Antibody Fv design against a putative endonuclease from Alphaproteobacteria

Target sequence: MEEQAFVYIMASGFNGTIYLGSTLNLAKRVWEHRNAVVAGFTKKYDCKLLVWYELAGSWEAARQRELHMKEWKRDWKLREINGFNPSWDDLYDRIALP

Starting Fv: VH: EVQLQQSGPVLVKPGASVKISCKASGYTFTDYAIHWVRQSNGKSLEWIGRIATVSLYISYKHNFKDKASLTVDKSSSTAYMELHSLTSEDSAVYYCARDGDFYWGQGTTLTVSS VL: QAVVTQESALTTSPGETVTLTCRSSTGIKIFLAMVNWVQEKPDHLFTGLIAGTSKRVPGVPARFSGSLIGDKAALTITGAQTEDEAIYFCALYLGSFMVFGGGTKLTVL

Computed backbone of the complex, before any changes:
């Protein structure tokens, strides 16, 4: 029984500080970042906007994708965001829909 | 003005390979990925794949992974798609499109005729 | 993978508001995708209209808007014009891949 795995990027704002992660529950994980209930990078740098995500075929695929993208230069990640979400809209409210 | 200029129409025999070009202008080529899409007669659009022009990361639709090879030449601001082992089922109009606001090329007609 | 469903054809009149819809039939919810809308006019002329579900591409007339309505993405043309007669495709952009709908032929009488 496979859950939907995602790689995602949180941001502090347009062209702001970004955080890359992976999860099996996108809505819950993003909620945790938005409400600062977990210690770490996104709480420290106020990365509360969901600006990018990618569906993966499995948890292992999401994990490998995250590891590869963590080696990327910041500018390469910004280009992925600009291509996917040109307005840098916060995508949380739409993914939290029932 | 963003423009994507594709190479001209191609007529080939089954089994051949072809390389379609997509030259970008009006923006910084490495700022956006390039998508490739085809439209077969009487069918909807099929997404083929995407190449990130800076990182060179490539994603293919599963059924095109062995059919298409995506490359770029940053120095000429040109993306390429090579299509292999062509059959009549591959006859279509092929398009490149820029990521982001999705500017489209004019299309390249490929005819595979025995 | 997802099957993307659009109305096959719609008819409207100049000045009327028409809404074209796009939904995912299995597996992937529409709100998990960034939805692009593309217009095809005669001689295979493709023009991007909407990117990122709701962002109008620069140069596209203000009468075109994109949104999410329930389980569907929608392209709304407010005050349709005769030149809007075309085929409209939606595409679900999921980061790693993209899936096109079958297209809606819009007739403006």
């Amino acid at each position: 029984m496979e859950e939907q795995a995602f790689v995602y990027i949180m941001a502090s704002g347009f062209n702001g500080t970004i955080y890359l992660g992976s999860t099996l529950n996108l809505a819950k994980r993003v909620w945790e970042h938005r409400n600062a209930v977990v210690a770490g990078f996104t709480k420290k740098y106020d990365c509360k906007l969901l600006v990018w995500y990618e569906l993966a075929g499995s948890w292992e695929a999401a994990r490998q994708r995250e590891l590869h993208m963590k080696e990327w230069k910041r500018d390469w990640k910004l280009r992925e965001i600009n291509g996917f979400n040109p307005s840098w809209d916060d995508l949380y409210d739409r993914i939290a829909l029932p | 003005e963003v423009q994507l200029q594709q190479s001209g129409p191609v007529l080939v025999k089954p089994g051949a390979s072809v390389k379609i070009s997509c030259k970008a202008s009006g923006y910084t080529f490495t700022d956006y990925a390039i998508h490739w899409v085809r439209q077969s007669n009487g069918k909807s659009l099929e997404w083929i794949g995407r190449i990130a022009t800076v990182s060179l990361y490539i994603s293919y639709k599963h059924n095109f992974k062995d059919k298409a090879s995506l490359t770029v030449d940053k120095s000429s601001s040109t993306a390429y798609m090579e299509l292999h082992s062509l059959t009549s089922e591959d006859s279509a109009v092929y398009y490149c499109a820029r990521d982001g606001d999705f500017y489209w090329g004019q299309g390249t007609t490929l005819t595979v005729s025995s | 993978q997802a099957v993307v469903t659009q109305e096959s054809a719609l008819t409207t009149s100049p000045g009327e508001t028409v809404t074209l819809t796009c939904r995912s039939s299995t597996g992937i919810k529409i709100f998990l995708a960034m939805v692009n809308w593309v217009q095809e006019k005669p001689d295979h002329l493709f023009t991007g209209l909407i990117a990122g579900t709701s962002k109008r591409v620069p140069g596209v007339p203000a009468r075109f808007s994109g949104s999410l309505i329930g389980d569907k993405a929608a392209l709304t043309i407010t005050g349709a014009q005769t030149e809007d007669e075309a085929i409209y495709f939606c595409a679900l952009y999921l980061g790693s891949f993209m899936v096109f709908g079958g297209g809606t032929k819009l007739t403006v009488l």

The site on the endonuclease included a helical stretch from Trp76 to Phe84, the loop after it, a second helical patch at Arg94 and Ile95, and strand residues Phe6 and Tyr53 to Leu55. In the starting design, VH faced mainly Trp76 to Gly83, and VL covered the rest. Binder residues are marked VH or VL, and numbering is sequential along each chain. All structures and binding effects described here were predicted by computation, and none was measured in a laboratory.

Round 1. Changing VL Ser96 to Tyr, in CDR-L3, gave a poorer predicted binder. Serine had rested against target Glu54 and hydrogen-bonded to the backbone of target Leu55. Tyrosine kept the packing but lost the bond, probably because its hydroxyl sat too far out to meet the strand.

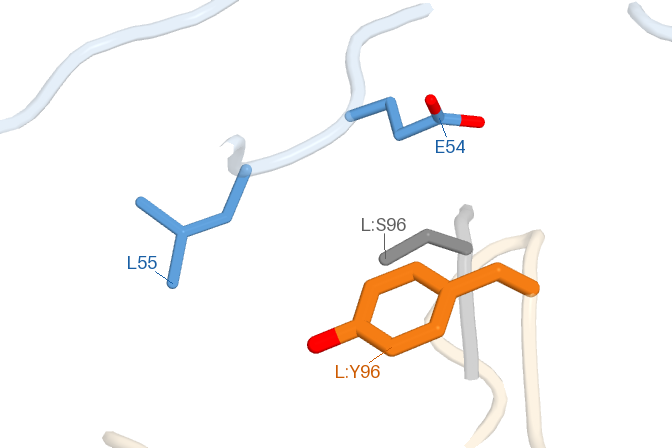
VL Ser96 to Tyr, with the old side chain in gray, the new one in orange, and target Glu54 and Leu55 in blue. These views use one predicted model apiece and draw its polar contacts as dashes; the description keeps to bonds found in a majority of the models.

Round 2. VH Ser55 to Gly, in CDR-H2, was a predicted gain and became the running best. Most of the serine's contact with target Trp76 disappeared. Target Arg79 gained a hydrogen bond to the VH Val54 backbone, while losing its packing against that valine, its bond to the VH Thr30 backbone and its salt bridge with VH Asp31. Glycine may have let the loop settle more comfortably, though the contacts alone did not explain the gain.

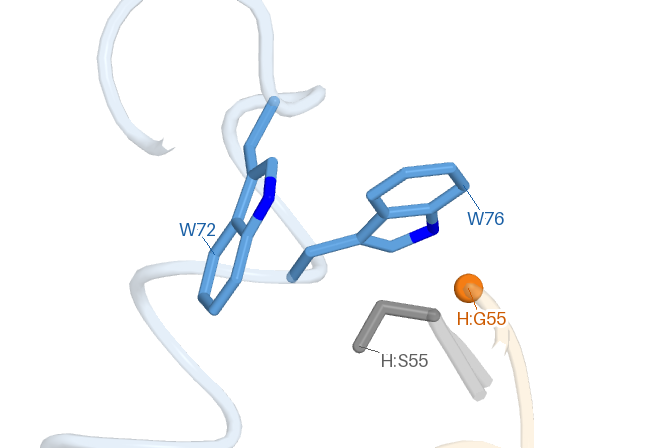
VH Ser55 to Gly, with target Trp72 and Trp76.

Round 3. The framework replacement VL Ala51 to Ile brought a predicted loss. Isoleucine packed against target Pro86, which alanine had only grazed. VL Lys55 left that proline for a salt bridge with target Asp89, and the VL Phe31 backbone gained a bond to target Arg94. Displacing the lysine may have cost more than the new contacts returned.

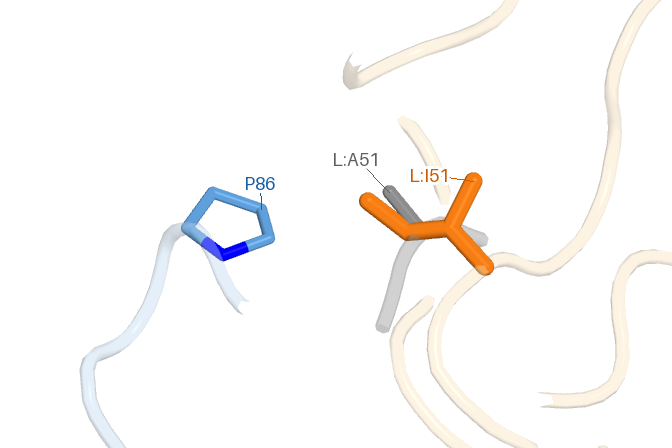
VL Ala51 to Ile, with target Pro86.

Round 4. VH Ala33 to Pro, in CDR-H1, made a far poorer predicted binder. Alanine had made only marginal contact with target Arg79, yet the variant could not be placed reliably on the target. Proline restricts the backbone and removes its amide hydrogen, so a distorted loop was a plausible cause.

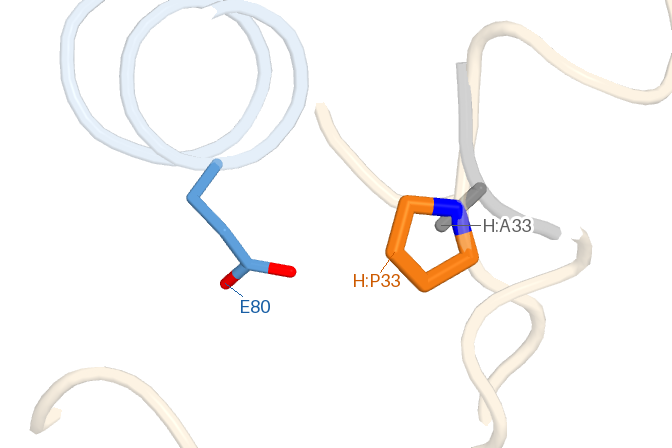
VH Ala33 to Pro, with target Glu80.

Round 5. With VH Asp99 to Thr, in CDR-H3, the predicted loss was large. Both residues lay against target Gly83, so the contacts offered no explanation. Aspartate's charge or shape may have supported the short loop, in which neighboring VH Gly100 bonded backbone to backbone with the same target glycine.

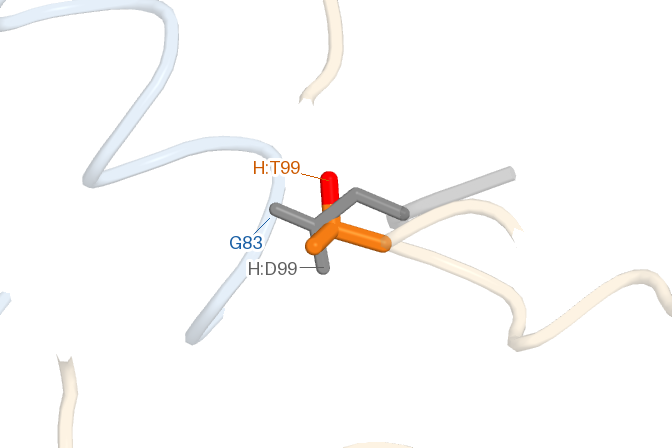
VH Asp99 to Thr, with target Gly83.

Round 6. VL Ala33 to Phe, in CDR-L1, produced a better predicted binder and joined VH Gly55 in the running best. The position kept its backbone hydrogen bond to target Arg94, and the ring added no target contact. Nearby, VL Ile28 gained packing against target Leu55 and the VL Phe31 backbone bonded to target Arg94, suggesting that the ring helped shape the loop. The gain came despite VH Arg50 moving near the like-charged target Arg79.

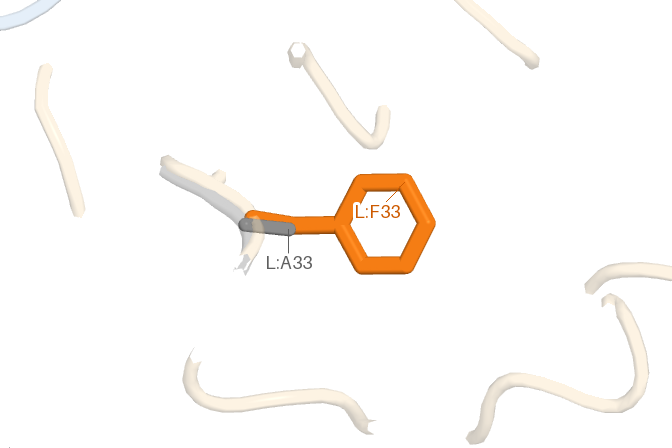
VL Ala33 to Phe, with no target residue near enough to be drawn.

Round 7. VL Met34 to Pro, also in CDR-L1, caused a large predicted loss. Methionine had reached target Phe84, Asn85 and Leu91, of which proline kept only Phe84. VL Phe33 gained contact with target Tyr53, but VL Ile28 left target Leu55, and the VL Phe31 backbone lost its bonds to target Tyr53 and Arg94. Proline appeared to have bent the loop out of register.

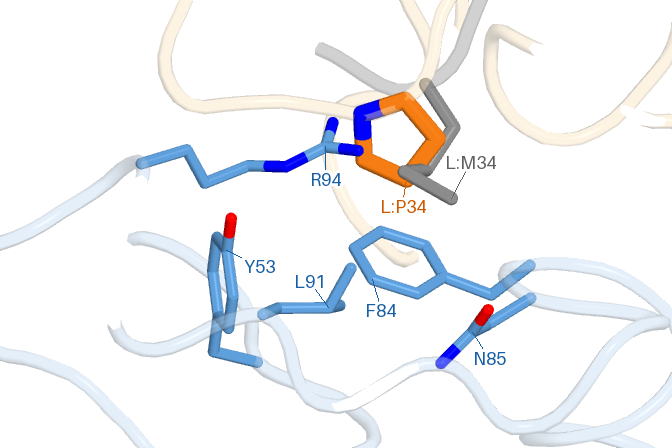
VL Met34 to Pro, with target Tyr53, Phe84, Asn85, Leu91 and Arg94.

Round 8. VH Asp99 to Gly and VL Tyr93 to Trp together gave a far poorer predicted binder. Both original residues had touched target Gly83, and the CDR-L3 tyrosine had also met target Phe84. No dependable model of the complex emerged. A looser CDR-H3 or an oversized ring could have been responsible, but the pair did not separate them.

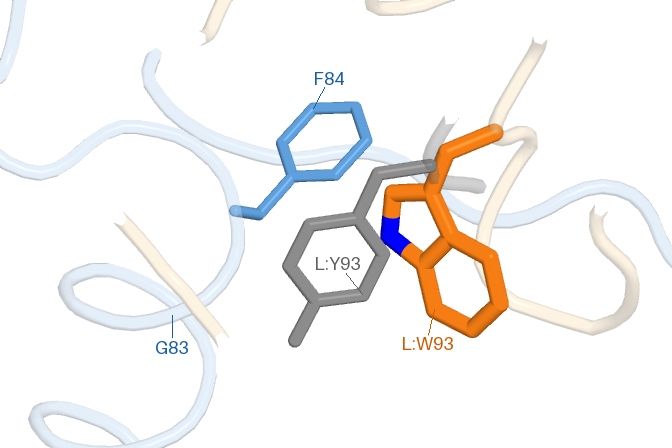
VL Tyr93 to Trp, with target Gly83 and Phe84.

Round 9. VL Phe31 to Gly, in CDR-L1, left predicted binding about unchanged and was not kept. Phenylalanine had packed against target Met1, Arg94 and Ile95, with backbone bonds to target Tyr53 and Arg94, whereas glycine only brushed the surface. VL Lys55 and Leu94 also lost some packing. New hydrogen bonds may have compensated: VL Lys29 reached the backbone of target Ile95 and Leu97, and VH Tyr57 reached target Glu54.

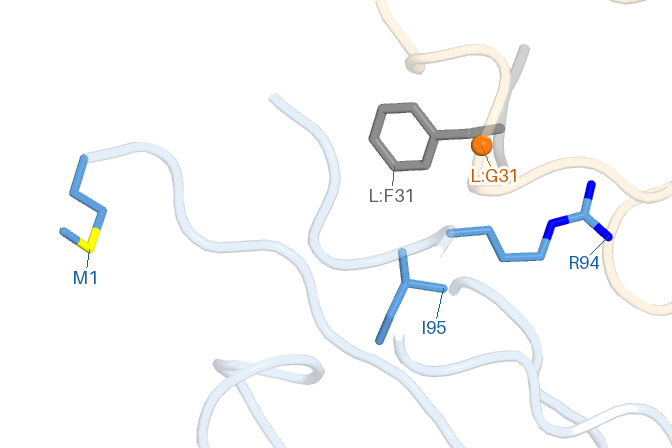
VL Phe31 to Gly, with target Met1, Arg94 and Ile95.

Round 10. The CDR-L2 replacement VL Lys55 to Tyr was a large predicted loss. Lysine had lain along target Pro86 and Ser87. Tyrosine touched only the proline, and the Fv shifted on the target. A broad, rigid ring probably could not follow this loop as the flexible, charged side chain had.

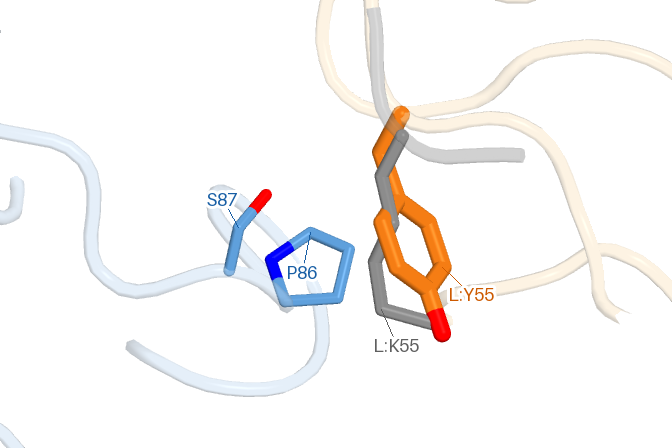
VL Lys55 to Tyr, with target Pro86 and Ser87.

Round 11. Combining VL Phe31 to Gly with VL Met34 to Ser yielded a predicted gain, and both entered the running best. Serine gave up methionine's contacts with target Asn85 and Leu91, stayed against target Phe84, and hydrogen-bonded to that residue's backbone and to target Arg94. VL Gly31 now held the backbone bonds to target Tyr53 and Arg94, VL Lys29 bonded to the backbone of target Ile95 and Leu97, and VL Leu32 gained packing against target Ile95. Since glycine alone had been neutral, the small polar serine seemed to make the difference, although it may have needed the glycine.

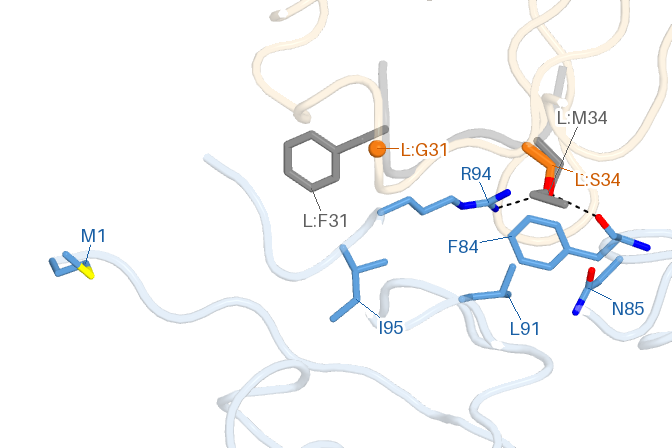
VL Phe31 to Gly and VL Met34 to Ser, with target Met1, Phe84, Asn85, Leu91, Arg94 and Ile95.

Round 12. VL Thr53 to Arg, in CDR-L2, with VL Tyr93 to Arg made a much poorer predicted binder. Threonine had hydrogen-bonded to target Arg94. VL Arg53 bonded to it through the backbone and reached target Asp89, Asp90 and Leu91, but also put a positive charge beside it. Target Arg94 lost its bonds to VL Gly31, Phe33 and Ser34. VL Arg93 stayed against target Phe84 and bonded to the target Gly83 backbone. Disruption around target Arg94 plausibly outweighed the added contacts, but neither replacement was tested alone.

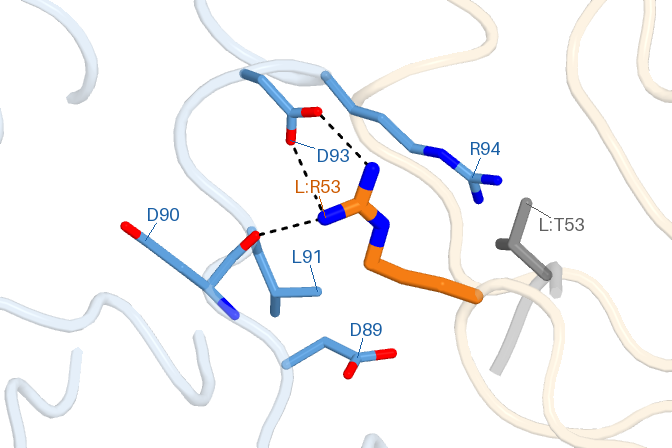
VL Thr53 to Arg, with target Asp89, Asp90, Leu91, Asp93 and Arg94.

Round 13. VH Asp99 to Gly paired with VL Gly31 to Tyr resulted in a predicted loss. VH Gly99 no longer held contact with target Gly83. The tyrosine kept the backbone bonds at its position and added packing against target Ile95, but VL Lys29 lost its bonds to the target backbone, and VH Tyr57 no longer packed against target Arg65. Either replacement could have contributed.

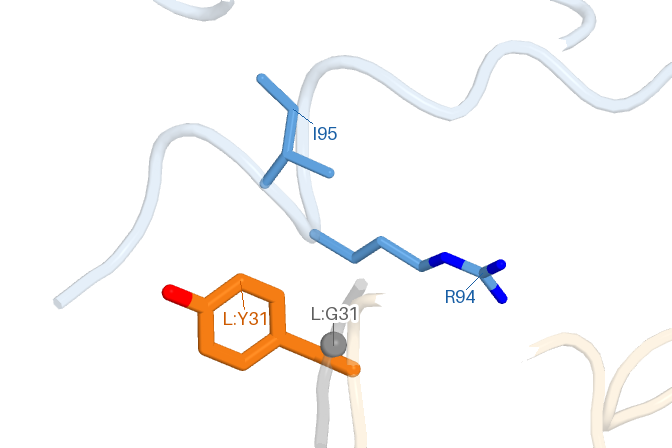
VL Gly31 to Tyr, with target Arg94 and Ile95.

Round 14. VH Arg50 to Phe, in CDR-H2, led to a large predicted loss. Arginine had formed a salt bridge with target Glu80, which an uncharged ring could not supply, and the variant had no well-defined position on the target. The bridge apparently mattered more than any repulsion from nearby target Arg79.

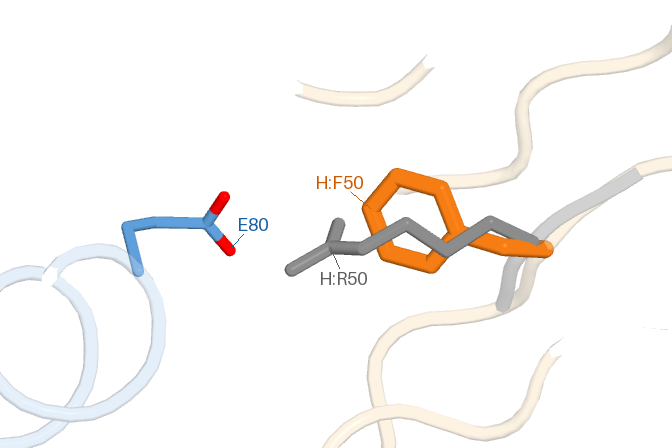
VH Arg50 to Phe, laid onto the earlier design's pose, with target Glu80.

Round 15. VL Leu94 to Ile, in CDR-L3, made little difference to predicted binding, and the running best stood. Leucine had packed against target Tyr53 and Phe84, while isoleucine met target Leu55. One hydrophobic contact seemed to substitute for another.

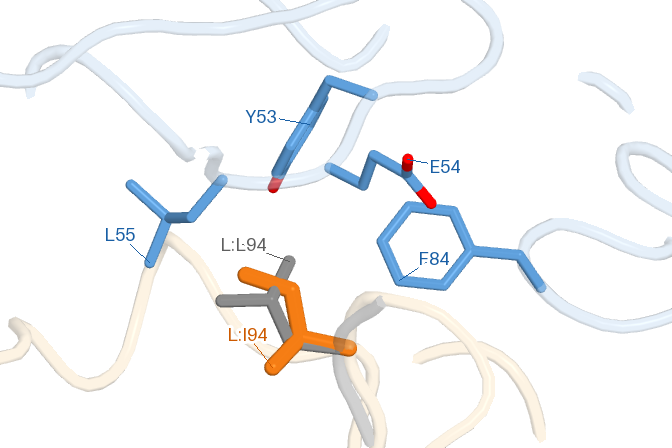
VL Leu94 to Ile, with target Tyr53, Glu54, Leu55 and Phe84.

Round 16. After VL Leu32 to Phe, in CDR-L1, predicted binding stayed roughly level, so leucine was retained. Both side chains fitted against target Phe6, Tyr53 and Ile95, and the backbone bond to target Tyr53 survived. VL Lys29 exchanged its bond to target Ile95 for contact with target Pro98. This hydrophobic patch appeared to accept an aliphatic or an aromatic partner.

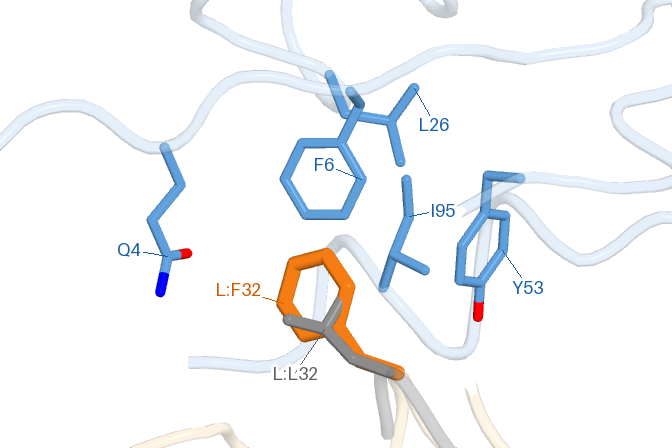
VL Leu32 to Phe, with target Gln4, Phe6, Leu26, Tyr53 and Ile95.

Round 17. VL Phe33 to Ile gave a far poorer predicted binder. The position lost its backbone bond to target Arg94, VL Leu32 lost packing against target Tyr53, and VL Lys29 and Ser34 lost their bonds to target Ile95 and Phe84, respectively. New contacts with target Gln4 and Arg94 from elsewhere in VL did not compensate. Alanine and phenylalanine had both supported the backbone bond, so isoleucine's branching next to the main chain may have distorted CDR-L1.

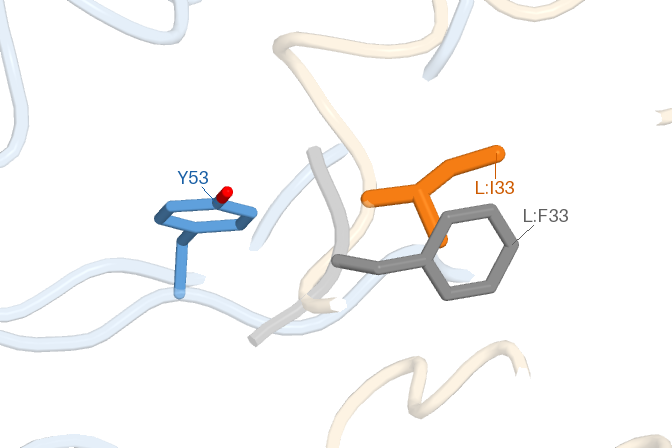
VL Phe33 to Ile, with target Tyr53.

Round 18. VH Arg50 to Tyr together with VL Leu94 to His was a large predicted loss. Arginine had paired with target Glu80 and leucine had lain against target Tyr53 and Phe84, but the new complex could not be modelled with confidence. Removal of the salt bridge was a likely cause, given round 14, while the effect of the more polar histidine remained unresolved.

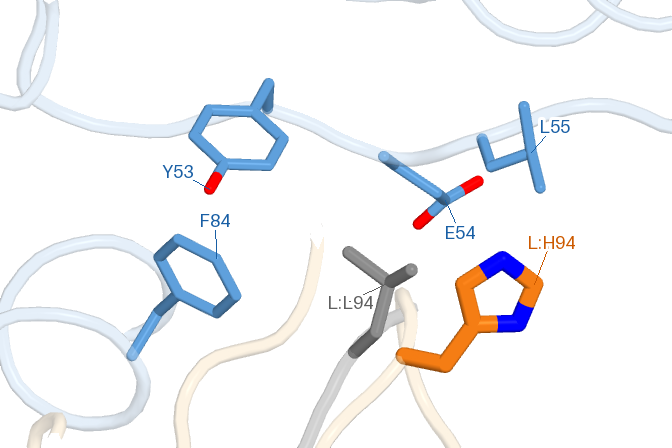
VL Leu94 to His, with target Tyr53, Glu54, Leu55 and Phe84.

The overall best was the design from round 11, carrying VH Ser55 to Gly, VL Phe31 to Gly, VL Ala33 to Phe and VL Met34 to Ser. It was a far better predicted binder than the start, with a confidently modelled interface.

Final Fv: VH: EVQLQQSGPVLVKPGASVKISCKASGYTFTDYAIHWVRQSNGKSLEWIGRIATVGLYISYKHNFKDKASLTVDKSSSTAYMELHSLTSEDSAVYYCARDGDFYWGQGTTLTVSS VL: QAVVTQESALTTSPGETVTLTCRSSTGIKIGLFSVNWVQEKPDHLFTGLIAGTSKRVPGVPARFSGSLIGDKAALTITGAQTEDEAIYFCALYLGSFMVFGGGTKLTVL

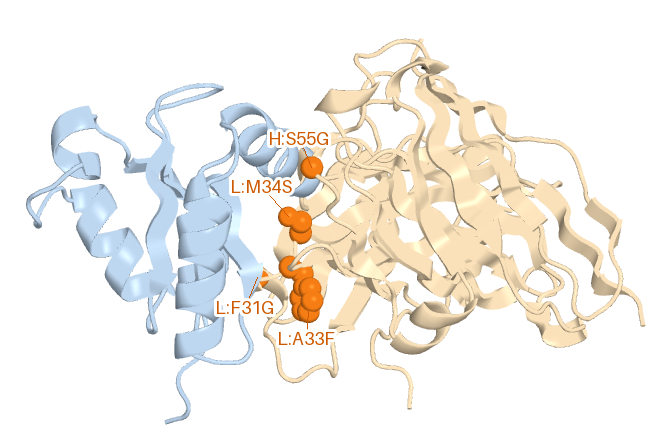
The whole final complex, with the target in pale blue, the binder in pale orange and the side chains that differ from the start as orange spheres.

On the VH side, the predictions favored a positively charged Arg50 opposite target Glu80, Asp99 and the Gly100 backbone against target Gly83, and a flexible glycine at position 55.

On the VL side, they favored a CDR-L1 shaped to hydrogen-bond with target Tyr53, Phe84 and Arg94. That meant glycine at VL position 31 combined with a small polar serine at 34, phenylalanine at 33, and VL Lys29 reaching the target backbone. Hydrophobic side chains suited VL position 32 (leucine or phenylalanine) and VL position 94 (leucine or isoleucine). VL Thr53, Lys55, Tyr93 and Ser96 were best retained, although the threonine and tyrosine were only replaced in combinations.

The predictions disfavored proline at VH position 33 or VL position 34, beta-branched residues at VH position 99 or VL positions 33 and 51, and aromatic rings at VH position 50 or VL positions 55 and 96. Added positive charge beside target Arg94 was also suspect. Overall, they tended to favor loops that presented their hydrogen-bonding groups well over side chains that simply covered more of the target.